Interviewer: The target is cytokinin riboside 5'-monophosphate phosphoribohydrolase from Bdellovibrio sp., with this sequence: MKKNLVIFCGARFPNVPADELALLKIEVAAFVKIISADYNLVYGGGNIGLMGFVATEFLNNKAHVTGVIPGYLNTIEILHEHITETQVVDDLHQRKAMMEHLGDVFLILPGGIGTLDELCEVLTLQSLHRHKKLVCIWNWKNLFAGFLQFVETGISSKLIDDNLLKACLINENLGEIQKKLVGSKANLG

The starting design is a 64-residue minibinder: MTLFERLREAKTDEEYIELLRDAFAAYKNGEIDLYELERIAGEAFDELKKNGYTRAEIFEEIGV

Modelled complex:
């Protein structure tokens, strides 16, 4: 029985030198190879950049891949052609809600403002006790440092509850996140 | 004008259709992310549907 890992990330690769991009791809591929034995993928449906790469890696490891996409983007130019299942929704809000509903664990990879929006959705739902699911953040090259400082300042000023990140696993090392995802599976089994 | 500025200024079906063509191309070229495409396309599709377009007709007009 495989759990659903929801991955939120950009449909672009980070703009870094070629050797750093190659290292990022190697790290993601190694991560997917290990965790795909225990997790199926739920993701945004896109076919390019980091998003498309992640989906392809899960498919290459024989995992079930569900893409969640609005009907107005359900075209071969956007949707990854070989995914196992497509969940068509009406809009961006339903897309976020469906991905949260389907997921057992959430993992944030590098991305832009849309990825941060998705992260905040699952954190908000967790803070409202709508779910108790693990939220993991790969803080690749400290990309999320500004967001984390905003949360810390918000906690200090009492604008944000001090438990917002308590159920989050945040690490610059993807291997540390991998260990926890495999370890959680073992502890539950 | 940015794609978002064009979205705010668009008034005619042809303006929405041309905006959609350019937004899909920009996404494919890596100039905007999927989130930006979703925001632009969602609103433009909604406006065209108010004027009687079906989703299939819009896809045909924009070539996707």
């Amino acid at each position: 029985m495989k759990k659903n890992l929801v991955i939120f990330c950009g449909a672009r690769f980070p703009n870094v030198p070629a050797d750093e991009l190659a290292l990022l791809k190697i790290e993601v591929a190694a991560f997917v190879k290990i965790i795909s034995a225990d997790y199926n993928l739920v993701y945004g449906g896109g076919n390019i950049g980091l998003m498309g790469f992640v989906a392809t890696e899960f498919l290459n490891n024989k995992a079930h891949v569900t893409g969640v996409i609005p009907g107005y983007l359900n075209t071969i130019e956007i949707l990854h052609e070989h995914i196992t299942e497509t969940q068509v929704v009406d809009d961006l809000h339903q897309r976020k809600a469906m991905m949260e509903h389907l997921g057992d664990v959430f993992l944030i990879l590098p991305g832009g403002i849309g990825t941060l929006d998705e992260l905040c959705e699952v954190l908000t739902l967790q803070s409202l006790h709508r779910h108790k699911k693990l939220v993991c953040i790969w803080n690749w090259k400290n990309l999320f440092a500004g967001f984390l400082q905003f949360v810390e300042t918000g906690i200090s000023s009492k604008l944000i509850d001090d438990n917002l990140l308590k159920a989050c696993l945040i690490n610059e090392n993807l291997g540390e996140i991998q260990k926890k995802l495999v370890g959680s599976k073992a502890n539950l089994g | 004008m940015t794609l978002f500025e064009r979205l705010r200024e668009a008034k005619t079906d042809e303006e929405y259709i041309e905006l959609l063509r350019d937004a899909f191309a920009a996404y494919k070229n890596g100039e905007i992310d999927l989130y930006e495409l979703e925001r632009i396309a969602g609103e433009a599709f909604d406006e065209l549907k108010k004027n009687g377009y079906t989703r299939a007709e819009i896809f045909e007009e924009i070539g996707v």

What is the site like?

Designer: It is mostly loops. The target offers a largely hydrophobic patch at P70, Y72, L73 and I78, with L92 and R95 on a nearby helix, and further footholds around A11, R12, I48 and G114. Every structure and binding effect here comes from computational prediction, not measurement.

Interviewer: The starting design is the current lead. What does L37F/R55S do to it?

Designer: The pair is predicted to be severely damaging. Binder L37, in helix 3, rests against target L73 and I78, while binder R55, in helix 4, meets target G71. A phenylalanine may be too bulky for the leucine's space, but the mutant cannot be placed reliably, and either mutation could be responsible.

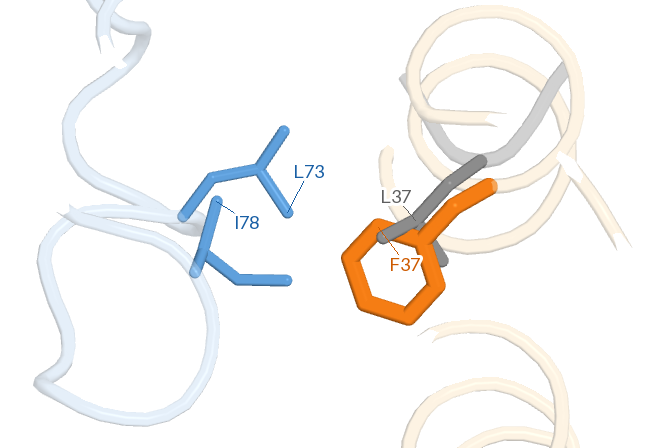
Binder mutation L37F beside target L73 and I78, with the old side chain gray, the new one orange and target residues blue. Each close-up shows one of several predicted models, with close polar atoms joined by dashes; some don't hold up in repeat predictions, and the text doesn't count them.

Interviewer: How about F24N/E31T?

Designer: The modelled interaction gets weaker. F24, in binder helix 2, also covers target L73 and I78, whereas the binder's loop residue E31 only grazes target R12. Putting a small polar amide against hydrophobic side chains is the likelier cost, though there is no dependable model of the mutant complex to check.

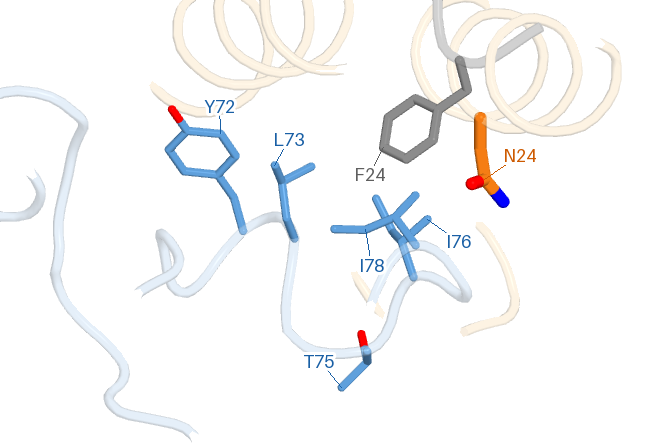
F24N with target Y72, L73, T75, I76 and I78.

Interviewer: What happens with E38D/F59Q?

Designer: That variant is predicted to bind more weakly. In the current lead, E38 of helix 3 forms a salt bridge with target R95, and F59 of helix 4 lies against target Y72 and T75. Aspartate has less reach and glutamine has no ring. Both could matter, but the new contacts are uncertain.

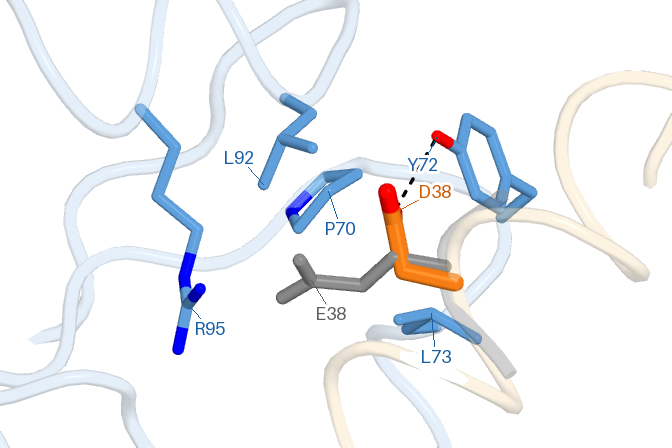
E38D among target P70, Y72, L73, L92 and R95.

Interviewer: And Y27H alone?

Designer: It is predicted to be damaging. This tyrosine in binder helix 2 touches target A11, I48 and I78, all nonpolar. The mutant's placement is unresolved, so I can only infer that a smaller, more polar ring covers them less well.

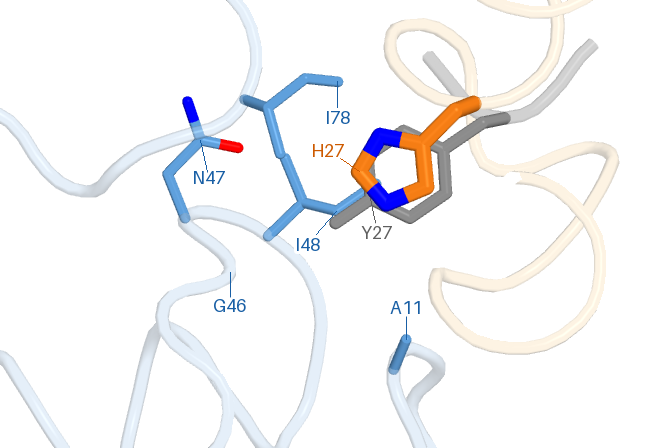
Y27H near target A11, G46, N47, I48 and I78.

Interviewer: How does A41I/F45M compare with the current lead?

Designer: The modelled interaction is weaker. Both original residues sit in binder helix 3 and contact target Y72. Isoleucine might crowd that ring, and methionine gives up an aromatic partner for it, but no trustworthy arrangement emerges to distinguish those ideas.

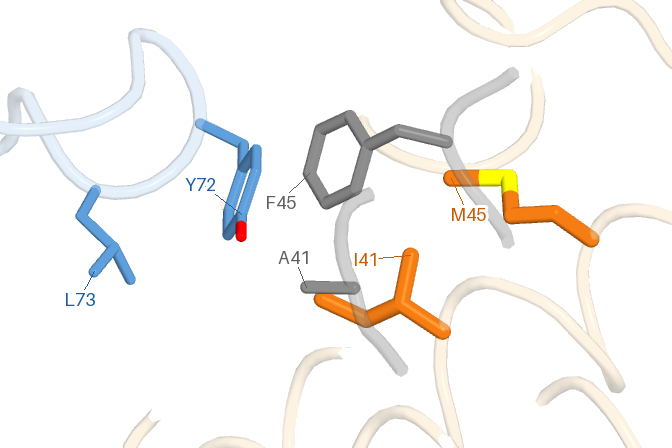
A41I/F45M beside target Y72 and L73.

Interviewer: What does the round with G30E/F59H give?

Designer: This design is predicted to bind more tightly. The binder's loop residue G30 hardly reaches target R12, but E30 lies against it, bringing a negative charge toward a positive one. Binder H59 keeps the phenylalanine's contacts with target Y72 and T75 and adds a hydrogen bond to the Y72 backbone. A ring with polar nitrogens plausibly suits an exposed loop. Either mutation may supply the gain, and both go into the current lead.

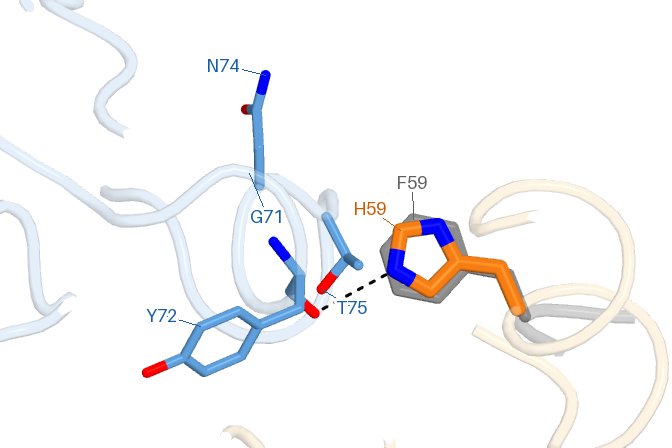
F59H with target G71, Y72, N74 and T75.

Interviewer: From there, what about E38Y/R55T?

Designer: The combination is predicted to be damaging. Binder Y38 replaces the salt bridge to target R95 with a hydrogen bond, makes another to the target's G44 backbone, and reaches its P70 and L92. Meanwhile binder T55 only brushes target G71 and Y72, where the arginine sat closely. The losses may outweigh the tyrosine's additions; new contacts alone do not guarantee a better design.

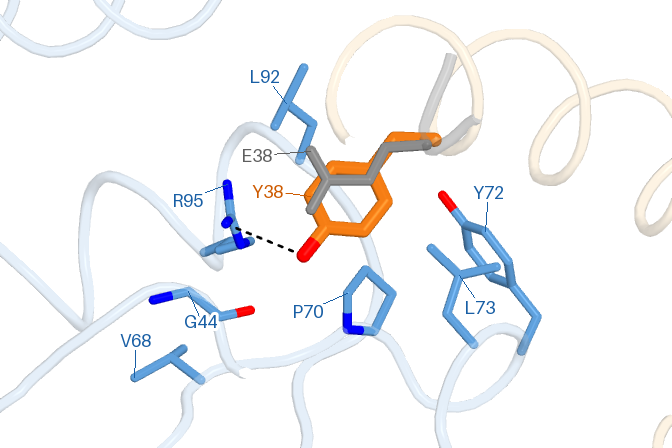
E38Y among target G44, P70, Y72, L73, L92 and R95.

Interviewer: What is the result for E38M/R39H?

Designer: It is predicted to be tolerated, with essentially no change, so the current lead stays. Binder M38 gives up the salt bridge but still lies along target L73 and R95, adding P70 and L92. Next to it in helix 3, H39 touches target L92 as the arginine did. Elsewhere, binder Y27 gains hydrogen bonding to target N47, and binder E30 moves from target R12 to I48. Nonpolar contact may be compensating for the lost charge pair.

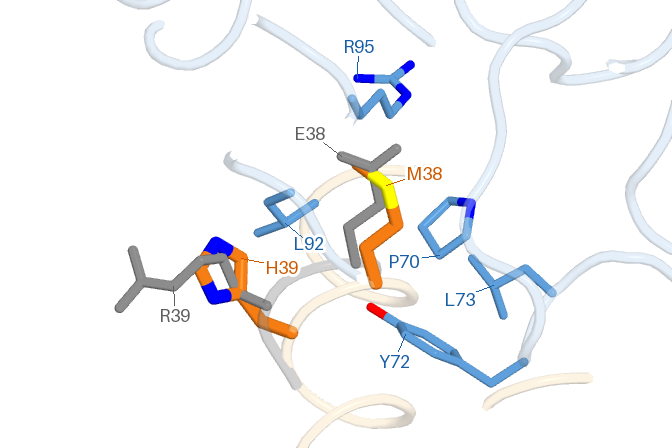
E38M/R39H with target P70, Y72, L73, L92 and R95.

Interviewer: And E38M/R55I?

Designer: The modelled interaction gets stronger, and this becomes the current lead. Binder M38 trades the salt bridge for a seat against target P70, L73 and R95, keeping the backbone hydrogen bond to Y72. Binder I55 contacts target Y72 alone, where arginine also touched G71. Binder Y27 and E30 shift much as in the previous round. That comparison suggests a compact hydrophobic residue suits the Y72 ring, although R39H is also absent here, so the credit is not cleanly assigned.

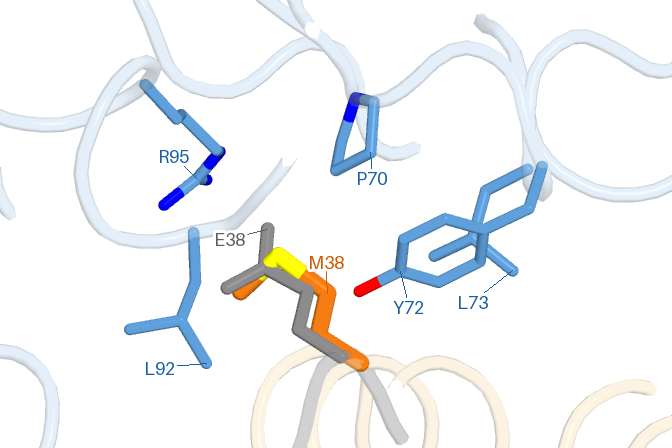
E38M beside target P70, Y72, L73, L92 and R95.

Interviewer: Where does Y35R/M38I land?

Designer: It is predicted to bind more weakly. In the current lead, Y35 of helix 3 nestles among target A11, M51 and G114, hydrogen bonding to E118 and the C9 backbone. Binder R35 forms a salt bridge with target E118, but loses the C9 bond and comes close to the target's positive R95. Binder I38 retains the methionine's contacts. Charge repulsion is a reasonable suspect, though the branched isoleucine could contribute.

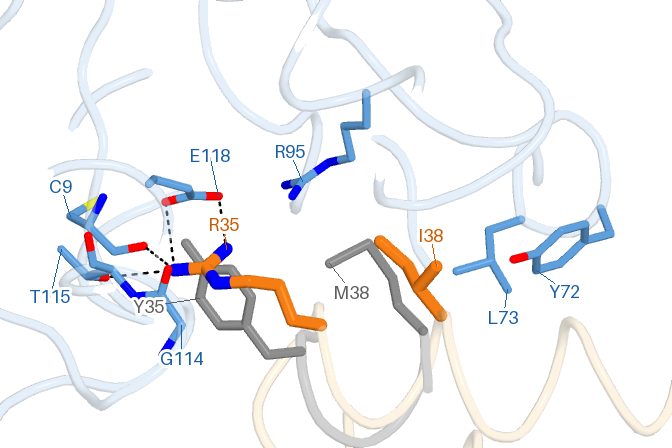
Y35R/M38I with target C9, Y72, L73, R95, G114 and E118.

Interviewer: What do the predictions say about Y27F/A41D?

Designer: The modelled interaction gets much weaker. Binder F27 stays against target I48 and I78 but lacks the hydroxyl that bonded to N47. Binder D41 touches target L73 as well as Y72, placing a charge on hydrophobic surface where alanine sat. Stripping water from a carboxylate is costly, which could explain much of the drop, but the two effects are not separated.

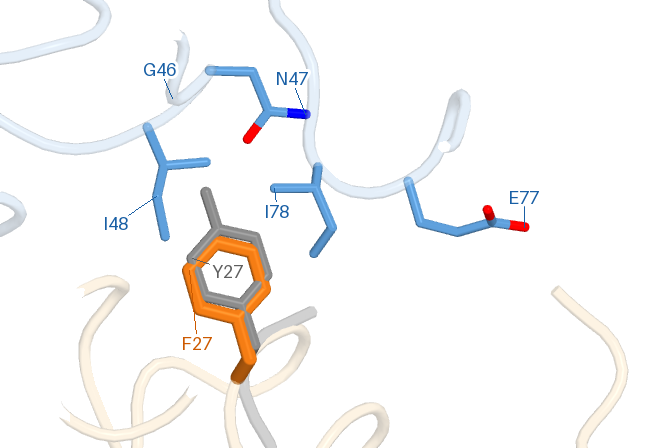
Y27F near target G46, N47, I48, E77 and I78.

Interviewer: How does F45M/I55W fare?

Designer: This pair is predicted to be damaging. Both binder positions still touch target Y72, and W55 adds target G71, so the contacts do not explain the result. F45M also features in an earlier unfavorable pair, hinting that phenylalanine fits better.

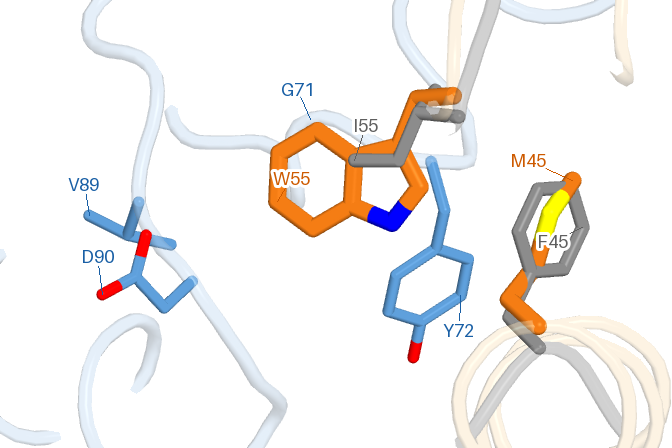
F45M/I55W with target G71, Y72, V89 and D90.

Interviewer: And F45W/I55E, at the same positions?

Designer: That design is predicted to bind far more weakly. Binder W45 remains on target Y72, but E55 has no lasting contact to replace the isoleucine's. Binder H59 also loses its bond to the target's Y72 backbone and its contact with T75, and binder V64 leaves target E77. The larger ring, the new charge or both may loosen this end of the binder.

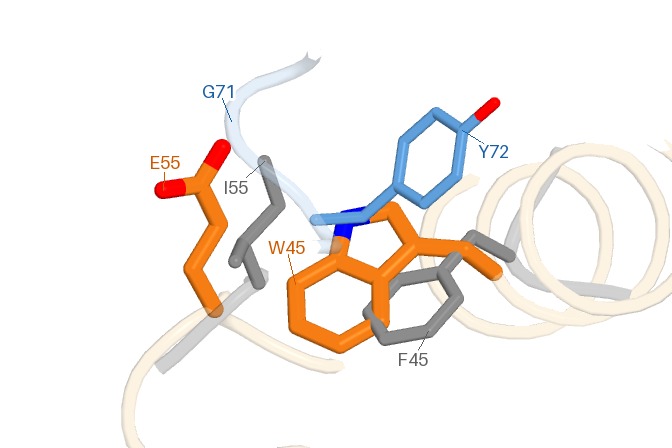
F45W/I55E beside target G71 and Y72.

Interviewer: What does D46A do?

Designer: It is predicted to be advantageous and joins the current lead. Neither aspartate nor alanine at this helix 3 position touches the target consistently, so direct contacts offer no explanation. Elsewhere, binder Y27 regains target A11 and loses its bond to N47. Binder E30 leaves target I48 for R12 and a hydrogen bond to the F13 backbone, while binder D33 slips off target R12. Alanine favors helices more than aspartate does, so it may help by steadying helix 3.

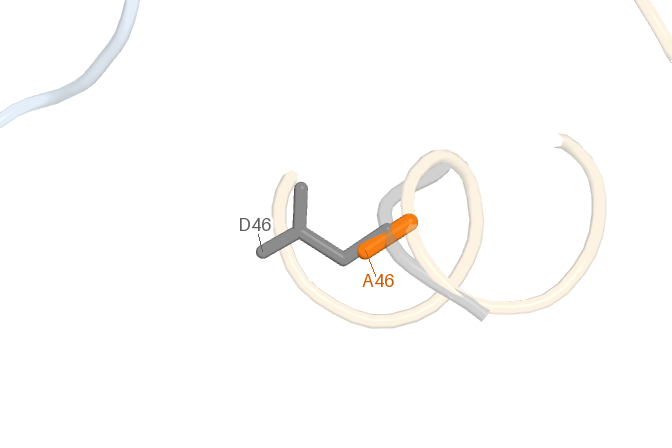
D46A on the binder, with no target residue close enough to be drawn.

Interviewer: What about Y35F?

Designer: The mutation is predicted to be tolerated, leaving things about level, and is not carried forward. In this lead, binder Y35 contacts target I113 and G114 without its earlier hydrogen bonds, and phenylalanine does the same. The hydroxyl appears dispensable in this arrangement.

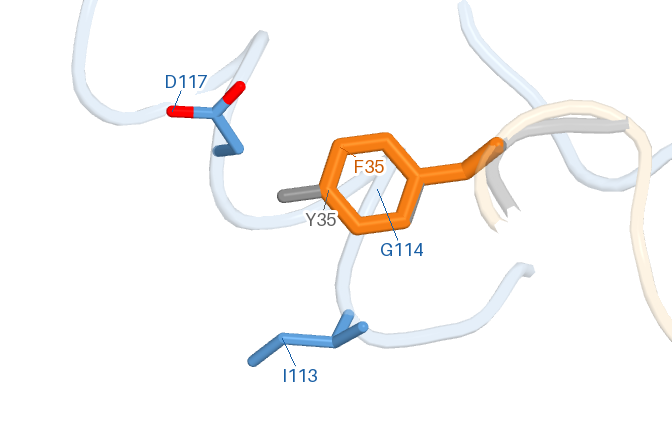
Y35F with target I113, G114 and D117.

Interviewer: Which design comes out best overall?

Designer: The one carrying G30E/E38M/D46A/R55I/F59H. It is predicted to bind far more tightly than the start, with a confidently modelled interface. Its sequence is: MTLFERLREAKTDEEYIELLRDAFAAYKNEEIDLYELMRIAGEAFAELKKNGYTIAEIHEEIGV

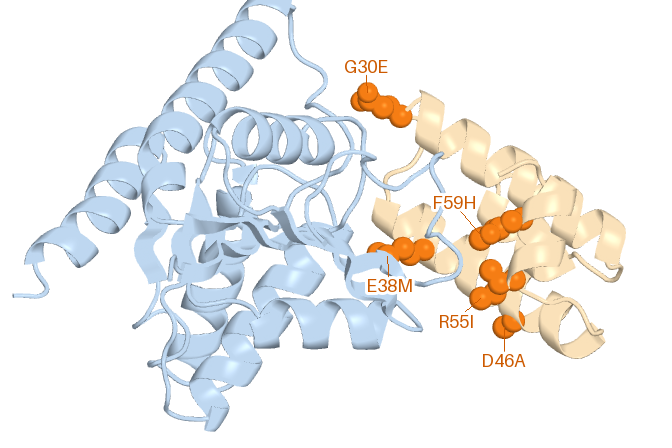
The whole final complex, with the target pale blue, the binder pale orange and side chains that differ from the start as orange spheres.

Interviewer: So what does this target want from a binder?

Designer: The predictions favor well-fitted hydrophobic cover over its Y72 to I78 loop. Binder F24, Y27 and L37 gather around target I78, while binder A41, F45 and I55 surround target Y72. A flexible methionine at binder position 38 spans target P70, L73, L92 and R95 without needing a salt bridge, and either tyrosine or phenylalanine serves at binder position 35.

They also favor polar groups that can reach the target's loop backbone, as binder E30 and H59 do, and alanine over aspartate at binder position 46, away from direct contact.

They disfavor histidine at binder position 27. The other warnings come from paired mutations and are less certain: avoid a small polar residue at 24, extra bulk at 37 or 41, replacing phenylalanine at 45, a positive charge at 35 near target R95, and acidic side chains at 41 or 55 beside target Y72.